Side-chain chemistry of a minibinder against a Bacillales flavodoxin

The site on this flavodoxin from Bacillales posed a mixed chemical problem: its helices presented mostly nonpolar side chains, while the adjoining loops were rich in lysine and arginine. A binder had to cover an oily surface while accommodating a charged rim. All structures and outcomes described here were predicted computationally, and none was tested by experiment.

Target sequence: MTHTIYIVLTKTGTLLSKAIGMYTGKEMNHASIAFDEGLFEMYSFGRRQLNNPLSGGFLREDAERGLFELADCVIYRCTISHYQYLDMMKIVRYMYWNRNRYKYNFIGLFGVVMQKEVRRERAYFCSQFVATLLKVGGLKVYQNPALMTPHCLAQLPYLEKVFAGKLADYLQGVRAPVMLYG

Starting binder sequence: MLEELKEILEAIAKNDDKALSAGGKAGLEYFEENVEYIKTDEEIDSLAEVIFDKFVDAVKKNQ

Here is the predicted structure of the unmutated complex.
Amino acid sequence: MTHTIYIVLTKTGTLLSKAIGMYTGKEMNHASIAFDEGLFEMYSFGRRQLNNPLSGGFLREDAERGLFELADCVIYRCTISHYQYLDMMKIVRYMYWNRNRYKYNFIGLFGVVMQKEVRRERAYFCSQFVATLLKVGGLKVYQNPALMTPHCLAQLPYLEKVFAGKLADYLQGVRAPVMLYG
Amino acid sequence: MLEELKEILEAIAKNDDKALSAGGKAGLEYFEENVEYIKTDEEIDSLAEVIFDKFVDAVKKNQ
Repeated sequence: MTHTIYIVLTKTGTLLSKAIGMYTGKEMNHASIAFDEGLFEMYSFGRRQLNNPLSGGFLREDAERGLFELADCVIYRCTISHYQYLDMMKIVRYMYWNRNRYKYNFIGLFGVVMQKEVRRERAYFCSQFVATLLKVGGLKVYQNPALMTPHCLAQLPYLEKVFAGKLADYLQGVRAPVMLYG
Repeated sequence: MLEELKEILEAIAKNDDKALSAGGKAGLEYFEENVEYIKTDEEIDSLAEVIFDKFVDAVKKNQ
């Protein structure tokens, strides 16, 4: 039994976009991991409330809402074993149950700018989280997760690009018009 | 963590890129005005988040 996972890179103006986009302005600046084609089980780290600087942490993301409604994206996939999937999902479920104990790694974002690793307990930025989870699943990430960027994720050799364009258009193509996948 | 954050902000403030340097200086200014009131890990996280917003705003104004 195998599973397909999805790496969703977006241009959403998130926290990482502010740190990385200052150099390029044109690159994807947010990274999420999803466990279904419809992106109903999509996870990352970011602000839970955009206007509240104290709201950073672990999120189950809604691809139809907020900054995602108008977002450009590039979506990748890869196939993993059932055991790799179980290892990843154990961590995701633990983080979800304990989400109030997890926080956004803002100091780590400054570390990325200066190419300096900053490890903090129960703290991640978006691409750090995605890279960490891939590594937990036994996938090679080729970069220190604490220095991972969405661009670095896009370079992972086992990923297959399956979409580029508006996220809303992707969702229309994979979600049934009268049925929602839960 | 506080010492590491300060060192990073100081390094950014000395960066040759005008916008990054301005961001680092704005972040460091806020750090220095507020660090003596920080007692807990939660307060460190809050400080870092506010500093990040100050940093980004200053960078944008100098691009």

The 63-residue binder met the target mainly through its first and third helices. Each variant was compared with the template, meaning the best design up to that point.

(1) Binder phenylalanine 52, in helix 3, was changed to tryptophan. It had rested against target Lys18, Ala19, Phe106, Leu109 and Phe110. The variant was expected to bind on par with the template, which was retained. Tryptophan kept the last three partners, reached target Val113 and hydrogen-bonded to the backbone of target Leu15, apparently trading one adequate fit for another.

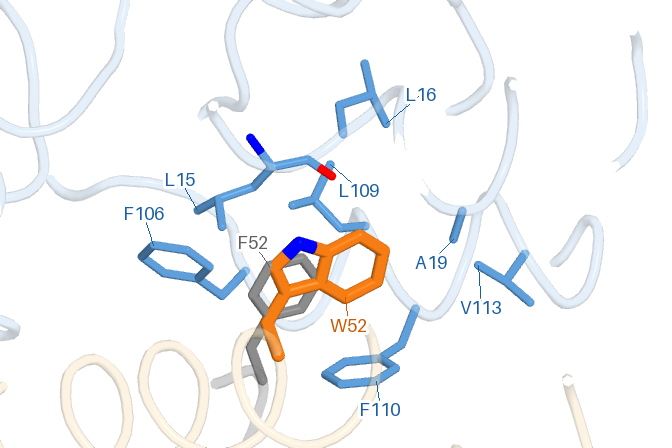
Phenylalanine 52 to tryptophan near target Leu15, Phe106 and Phe110, with the old side chain gray, the new one orange and target residues blue. The close-ups each come from a single predicted structure, whose polar contacts are dashed; a bond that most other predictions lack is treated as absent in the text.

(2) Binder alanine 48, which lay in helix 3 against target Ile107, was changed to tryptophan. In silico, this looked like a severe downgrade and was discarded. No reliable binding arrangement emerged, perhaps because a space suited to a methyl group could not admit an indole ring.

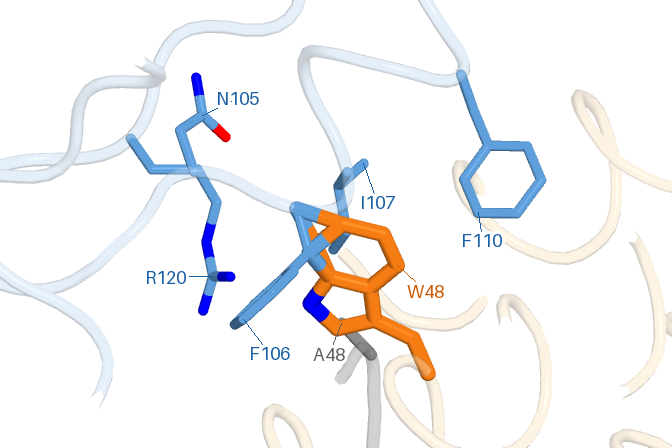
Alanine 48 to tryptophan, with target Phe106, Ile107 and Phe110.

(3) Binder alanine 11, in helix 1 against target Met114, was changed to glycine. The prediction was enhanced binding, and the variant became the template. Glycine only grazed Met114, but binder Ile12 now reached target Val113. Removing the methyl group may have let the helix settle more closely, offsetting glycine's usual cost to helical stability.

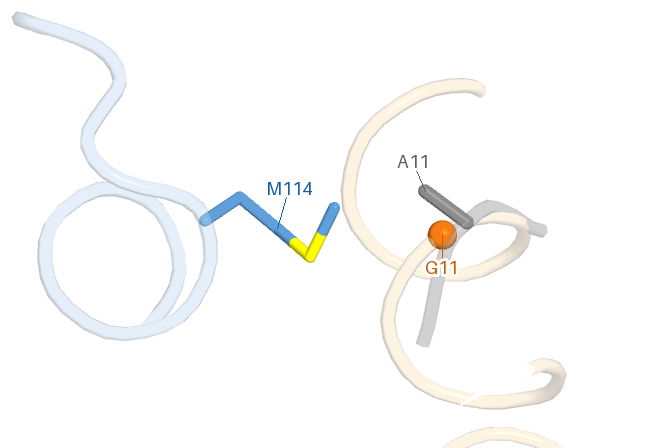
Alanine 11 to glycine, with target Met114.

(4) Binder leucine 5 was changed to methionine, together with leucine 20 to tryptophan. The former had contacted target Ile107 from helix 1, and the latter had brushed target Tyr23 from helix 2. The computed verdict was strongly detrimental, so neither was kept. The binder could not be placed with confidence, and the responsible replacement could not be identified.

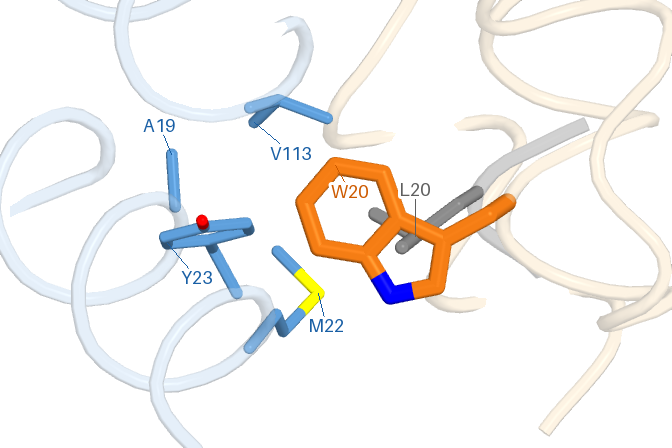
Leucine 20 to tryptophan, with target Ala19, Met22, Tyr23 and Val113.

(5) Binder aspartate 53, which formed a salt bridge from helix 3 to target Arg47, was changed to serine. Weaker binding was expected, and the template stood. Serine made no persistent contact, suggesting that a short, neutral side chain gave up the attraction to arginine without supplying anything in return.

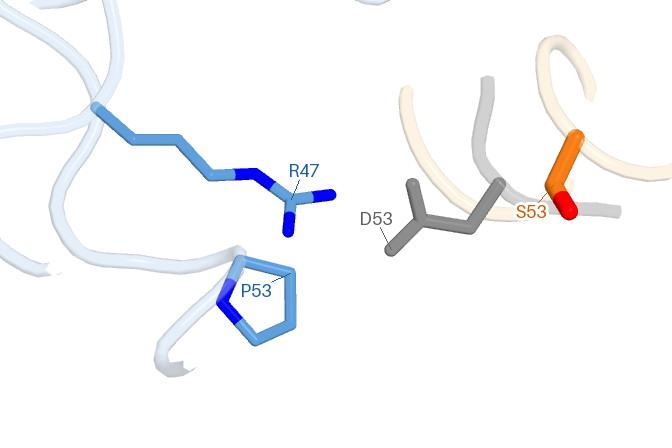
Aspartate 53 to serine, with target Arg47 and Pro53.

(6) Binder leucine 5, still against target Ile107, was changed to phenylalanine. Examined in silico, this appeared to be a large upgrade, and it became the template. The ring retained Ile107 and extended to target Phe110, probably covering the nonpolar surface more completely. The gain came even though binder Lys60 now lay near the similarly charged target Lys18.

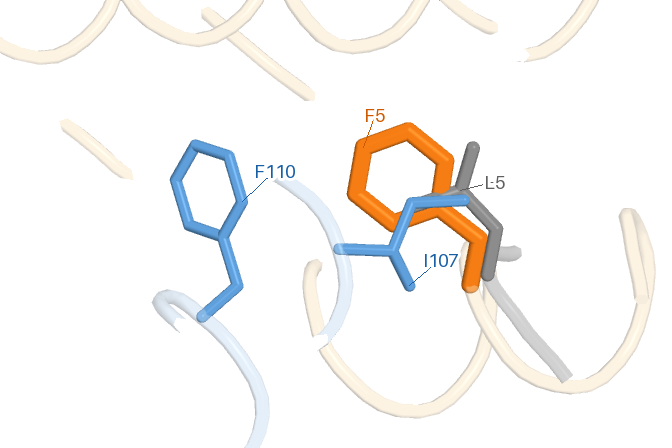
Leucine 5 to phenylalanine, with target Ile107 and Phe110.

(7) Binder phenylalanine 5 was changed to tyrosine, and glutamate 49 to tryptophan. The ring had touched target Ile107 and Phe110; the glutamate, in helix 3, had lain against target Pro53 and Phe106 and paired with Arg47. The prediction was sharply reduced binding, and both were dropped. Tyrosine kept the ring's partners and tryptophan reached target Leu54, but neither position 49 nor binder Asp53 now bridged to Arg47. Lost charge pairing was a plausible cause, although burial of the tyrosine hydroxyl could also have contributed.

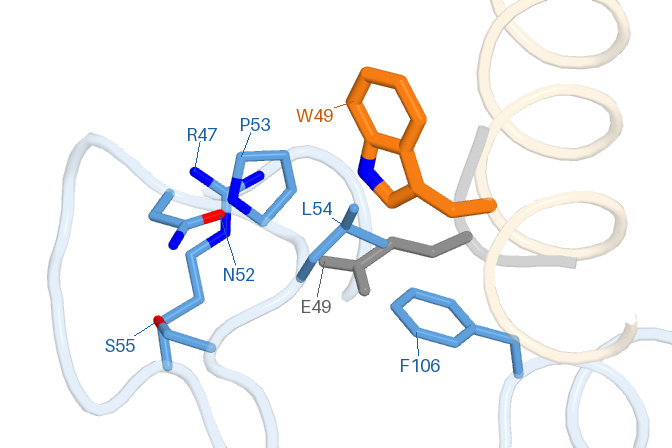
Glutamate 49 to tryptophan, with target Arg47, Pro53, Leu54 and Phe106.

(8) Binder isoleucine 44, in helix 3 and only marginally touching target Ile107 and Arg120, was changed to lysine. The modelled effect was highly detrimental, and the template was unchanged. Lysine found no stable partner, and binder Met1 lost contact with target Val118. So marginal a contact hardly explained the loss; positive charge near Arg120, or disturbed packing within the binder, might have.

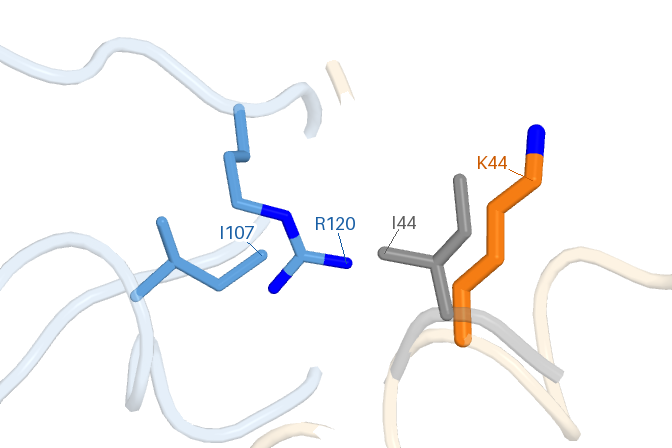
Isoleucine 44 to lysine, with target Ile107 and Arg120.

(9) In helix 1, binder glutamate 4 was changed to tyrosine, and isoleucine 8 to leucine. The glutamate had leaned on target Lys116, and the isoleucine on target Phe110, Gly111, Met114 and Lys116. Stronger binding was expected, and the pair entered the template. Tyrosine lay against target Val118 and hydrogen-bonded to the backbone of target Glu117, while leucine kept its predecessor's partners. Either a better hold on the loop or a better-fitting shape at position 8 could have accounted for the gain.

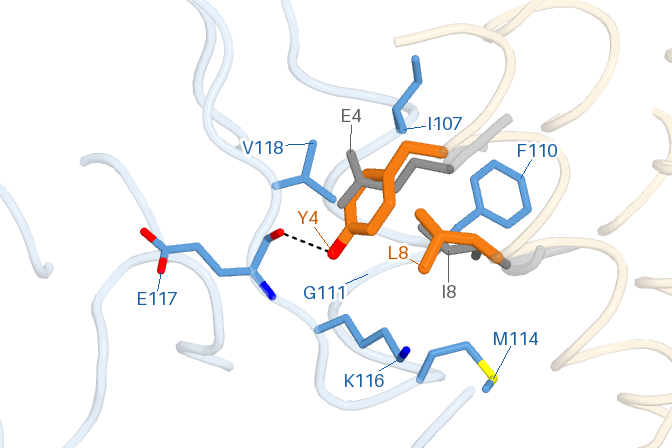
Isoleucine 8 to leucine and glutamate 4 to tyrosine, with target Phe110, Met114, Lys116, Glu117 and Val118.

(10) Binder phenylalanine 52, now against target Leu16, Ala19, Phe106, Leu109 and Phe110, was again changed to tryptophan. The calculation indicated no appreciable difference, so phenylalanine remained. Tryptophan touched the same residues, without the earlier hydrogen bond, and its extra bulk seemed to be tolerated but unrewarded.

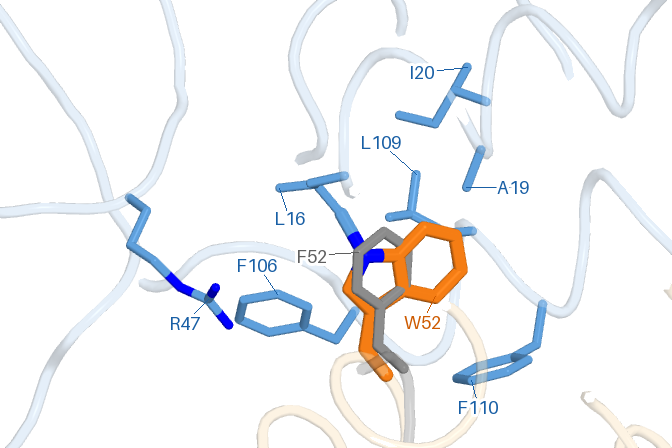
Phenylalanine 52 to tryptophan, with target Leu16, Ala19, Phe106, Leu109 and Phe110.

(11) Binder phenylalanine 5 was changed to tryptophan, and isoleucine 12 to leucine. Both had contacted target Phe110 from helix 1, the first also touching Ile107 and the second Val113 and Met114. Binding was predicted to fall steeply, and the pair was set aside. No dependable complex was obtained. A larger ring or altered branching may have disrupted close packing, but the two could not be separated.

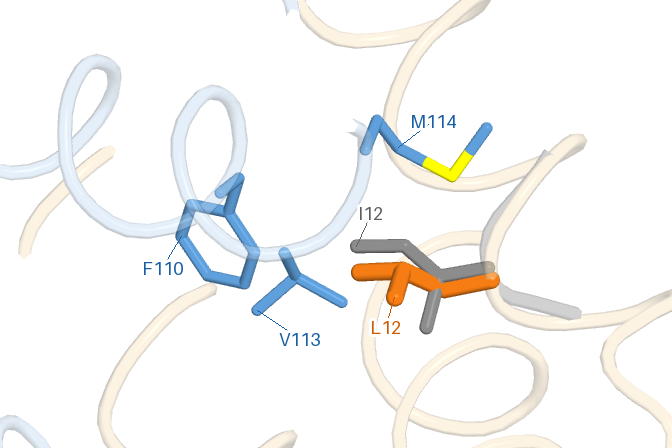
Isoleucine 12 to leucine, superimposed on the template's pose, with target Phe110, Val113 and Met114.

(12) Binder phenylalanine 52, seated among target Leu16, Ala19, Phe106, Leu109 and Phe110, was changed to methionine. The computed effect was inconsequential, and the template was kept. Methionine exchanged Leu16 and Phe106 for target Leu15, implying that aromaticity was dispensable here. Binder Asp53 lost its bridge to target Arg47 but touched Leu15, and binder Lys60 reached target Met22, possibly in compensation.

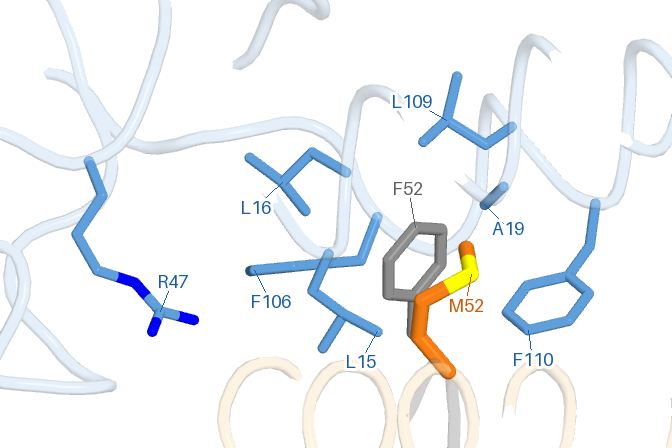
Phenylalanine 52 to methionine, with target Leu15, Ala19, Leu109 and Phe110.

(13) Binder lysine 60, which skimmed target Leu15 from late in helix 3, was changed to arginine. Binding was expected to match that of the template, which stayed in place. Arginine lay near target Lys18, but the replacement conserved charge at the edge of the interface and presumably altered little.

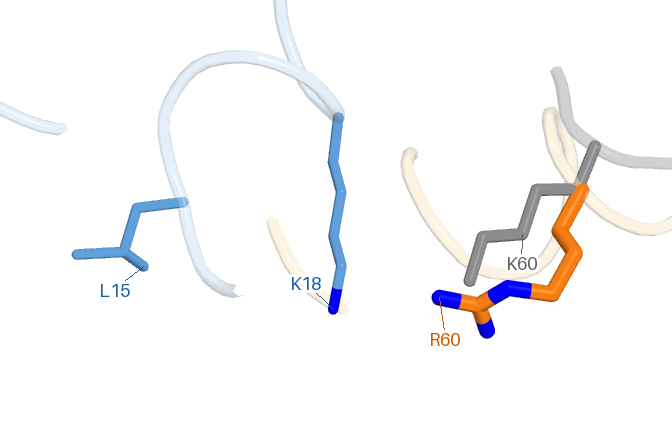
Lysine 60 to arginine, with target Leu15 and Lys18.

(14) Binder phenylalanine 52, with the same nonpolar partners as before, was changed to asparagine. In silico, this amounted to a major downgrade and was not adopted. Asparagine hydrogen-bonded to the backbone of target Leu16 and still touched Phe106, but lost Ala19, Leu109 and Phe110. Since tryptophan and methionine had been tolerated, the position probably required nonpolar bulk, for which a hydrogen bond was no substitute.

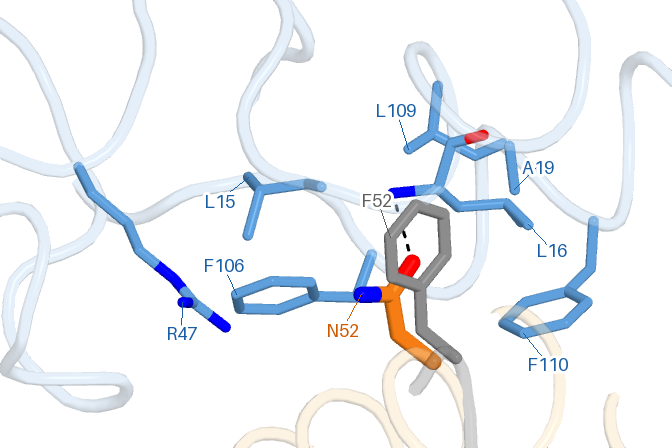
Phenylalanine 52 to asparagine, with target Leu16, Phe106, Leu109 and Phe110.

(15) Binder phenylalanine 55, in helix 3 against target Phe110, was changed to glutamine. The prediction was greatly reduced binding, and phenylalanine was retained. Glutamine still touched Phe110, so the difference presumably lay in the nature of the contact: a polar amide is costly to bury and covers an aromatic ring poorly.

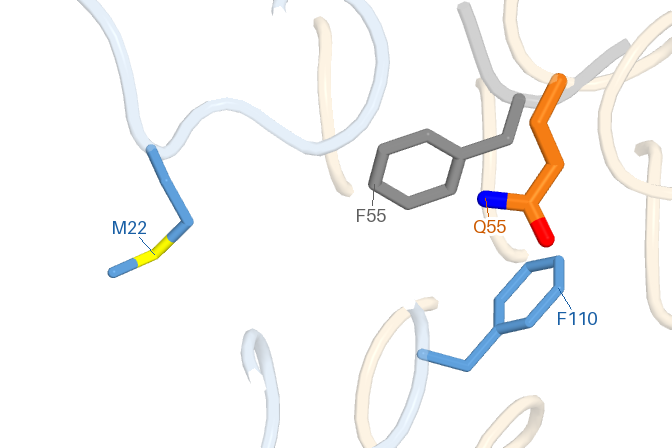
Phenylalanine 55 to glutamine, with target Met22 and Phe110.

(16) Binder leucine 8 was changed to aspartate, and aspartate 41 to tryptophan. The leucine had nestled against target Phe110, Gly111, Met114 and Lys116, whereas the aspartate, in helix 3, had scarcely reached target Lys103 and Arg120. The modelled verdict was severely detrimental, and neither was carried forward. The binder's placement became uncertain. Burying a carboxylate at position 8 was a likely penalty, though it was not tested alone.

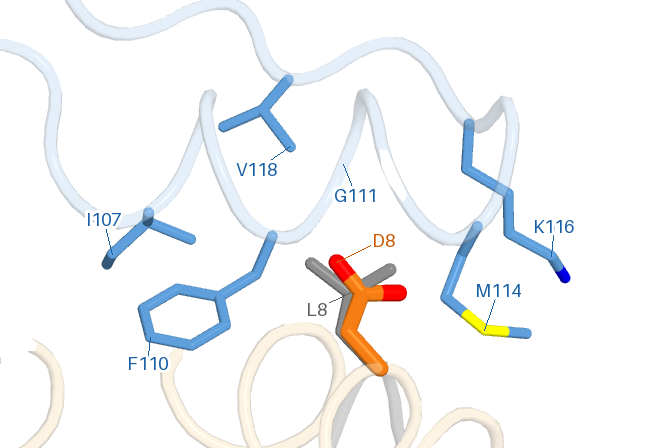
Leucine 8 to aspartate, superimposed on the template's pose, with target Phe110, Gly111, Met114 and Lys116.

(17) Binder leucine 20 was changed to tryptophan, and aspartate 45 to glutamate. The leucine had no lasting target contact, while the aspartate bridged from helix 3 to target Lys103 and Arg120. Far weaker binding was expected, and the template stood. No trustworthy pose was found. Tryptophan 20 had also been present in variant 4, which cast suspicion on it, but the longer acid might equally have misaligned the salt bridges.

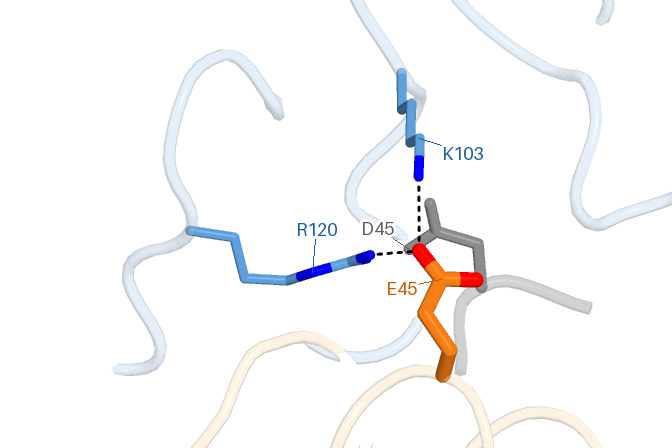
Aspartate 45 to glutamate, with target Lys103 and Arg120.

(18) Binder aspartate 57, in helix 3 and without a regular target partner, was changed to lysine. In silico, the change appeared neutral, and it was not kept. Lysine likewise stayed clear of the target, which probably explained why reversing the charge mattered so little.

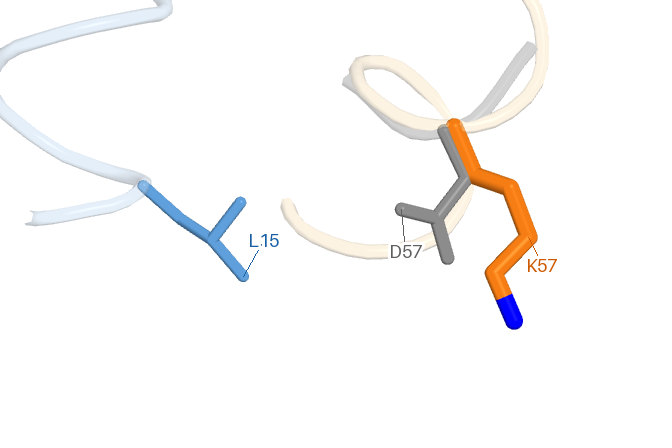
Aspartate 57 to lysine, with target Leu15.

The best design overall was variant 9, which combined glutamate 4 to tyrosine, leucine 5 to phenylalanine, isoleucine 8 to leucine and alanine 11 to glycine, all in helix 1. It was predicted to bind far better than the starting design, with a confidently modelled interface.

Final binder sequence: MLEYFKELLEGIAKNDDKALSAGGKAGLEYFEENVEYIKTDEEIDSLAEVIFDKFVDAVKKNQ

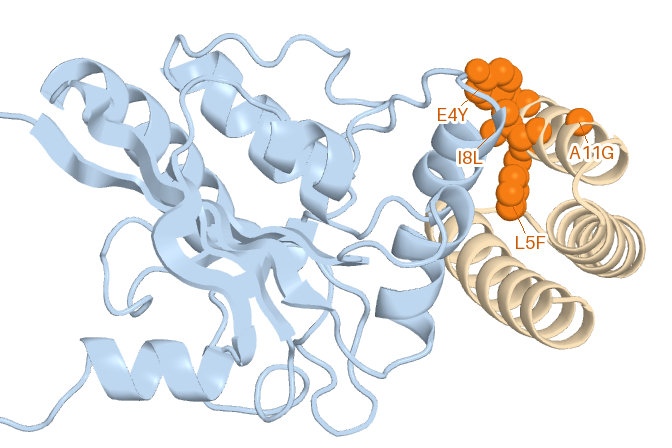
The final complex, with the target pale blue, the binder pale orange and side chains differing from the start as orange spheres.

The predictions favored close nonpolar coverage of target Phe110 and its neighbors Ile107 and Met114. On binder helix 1, this came from Phe5, Leu8, Leu9 and Ile12, with glycine preferred to alanine at position 11. Tyr4, favored in combination with Leu8, extended the interface to the target loop at Glu117 and Val118. On helix 3, they favored a small residue at 48, phenylalanine at 55 and a large nonpolar side chain at 52, whether aromatic or not. At the rim, the preferred design set binder Asp45 against target Lys103 and Arg120, and binder Glu49 and Asp53 toward target Arg47.

The predictions argued against polar side chains at binder positions 52 and 55, tryptophan at 48, lysine at 44 and serine at 53. Tryptophan at 5, 20 or 49 and aspartate at 8 were suspect, but only on the evidence of paired replacements. The replacements tried at the peripheral positions 57 and 60 made little predicted difference.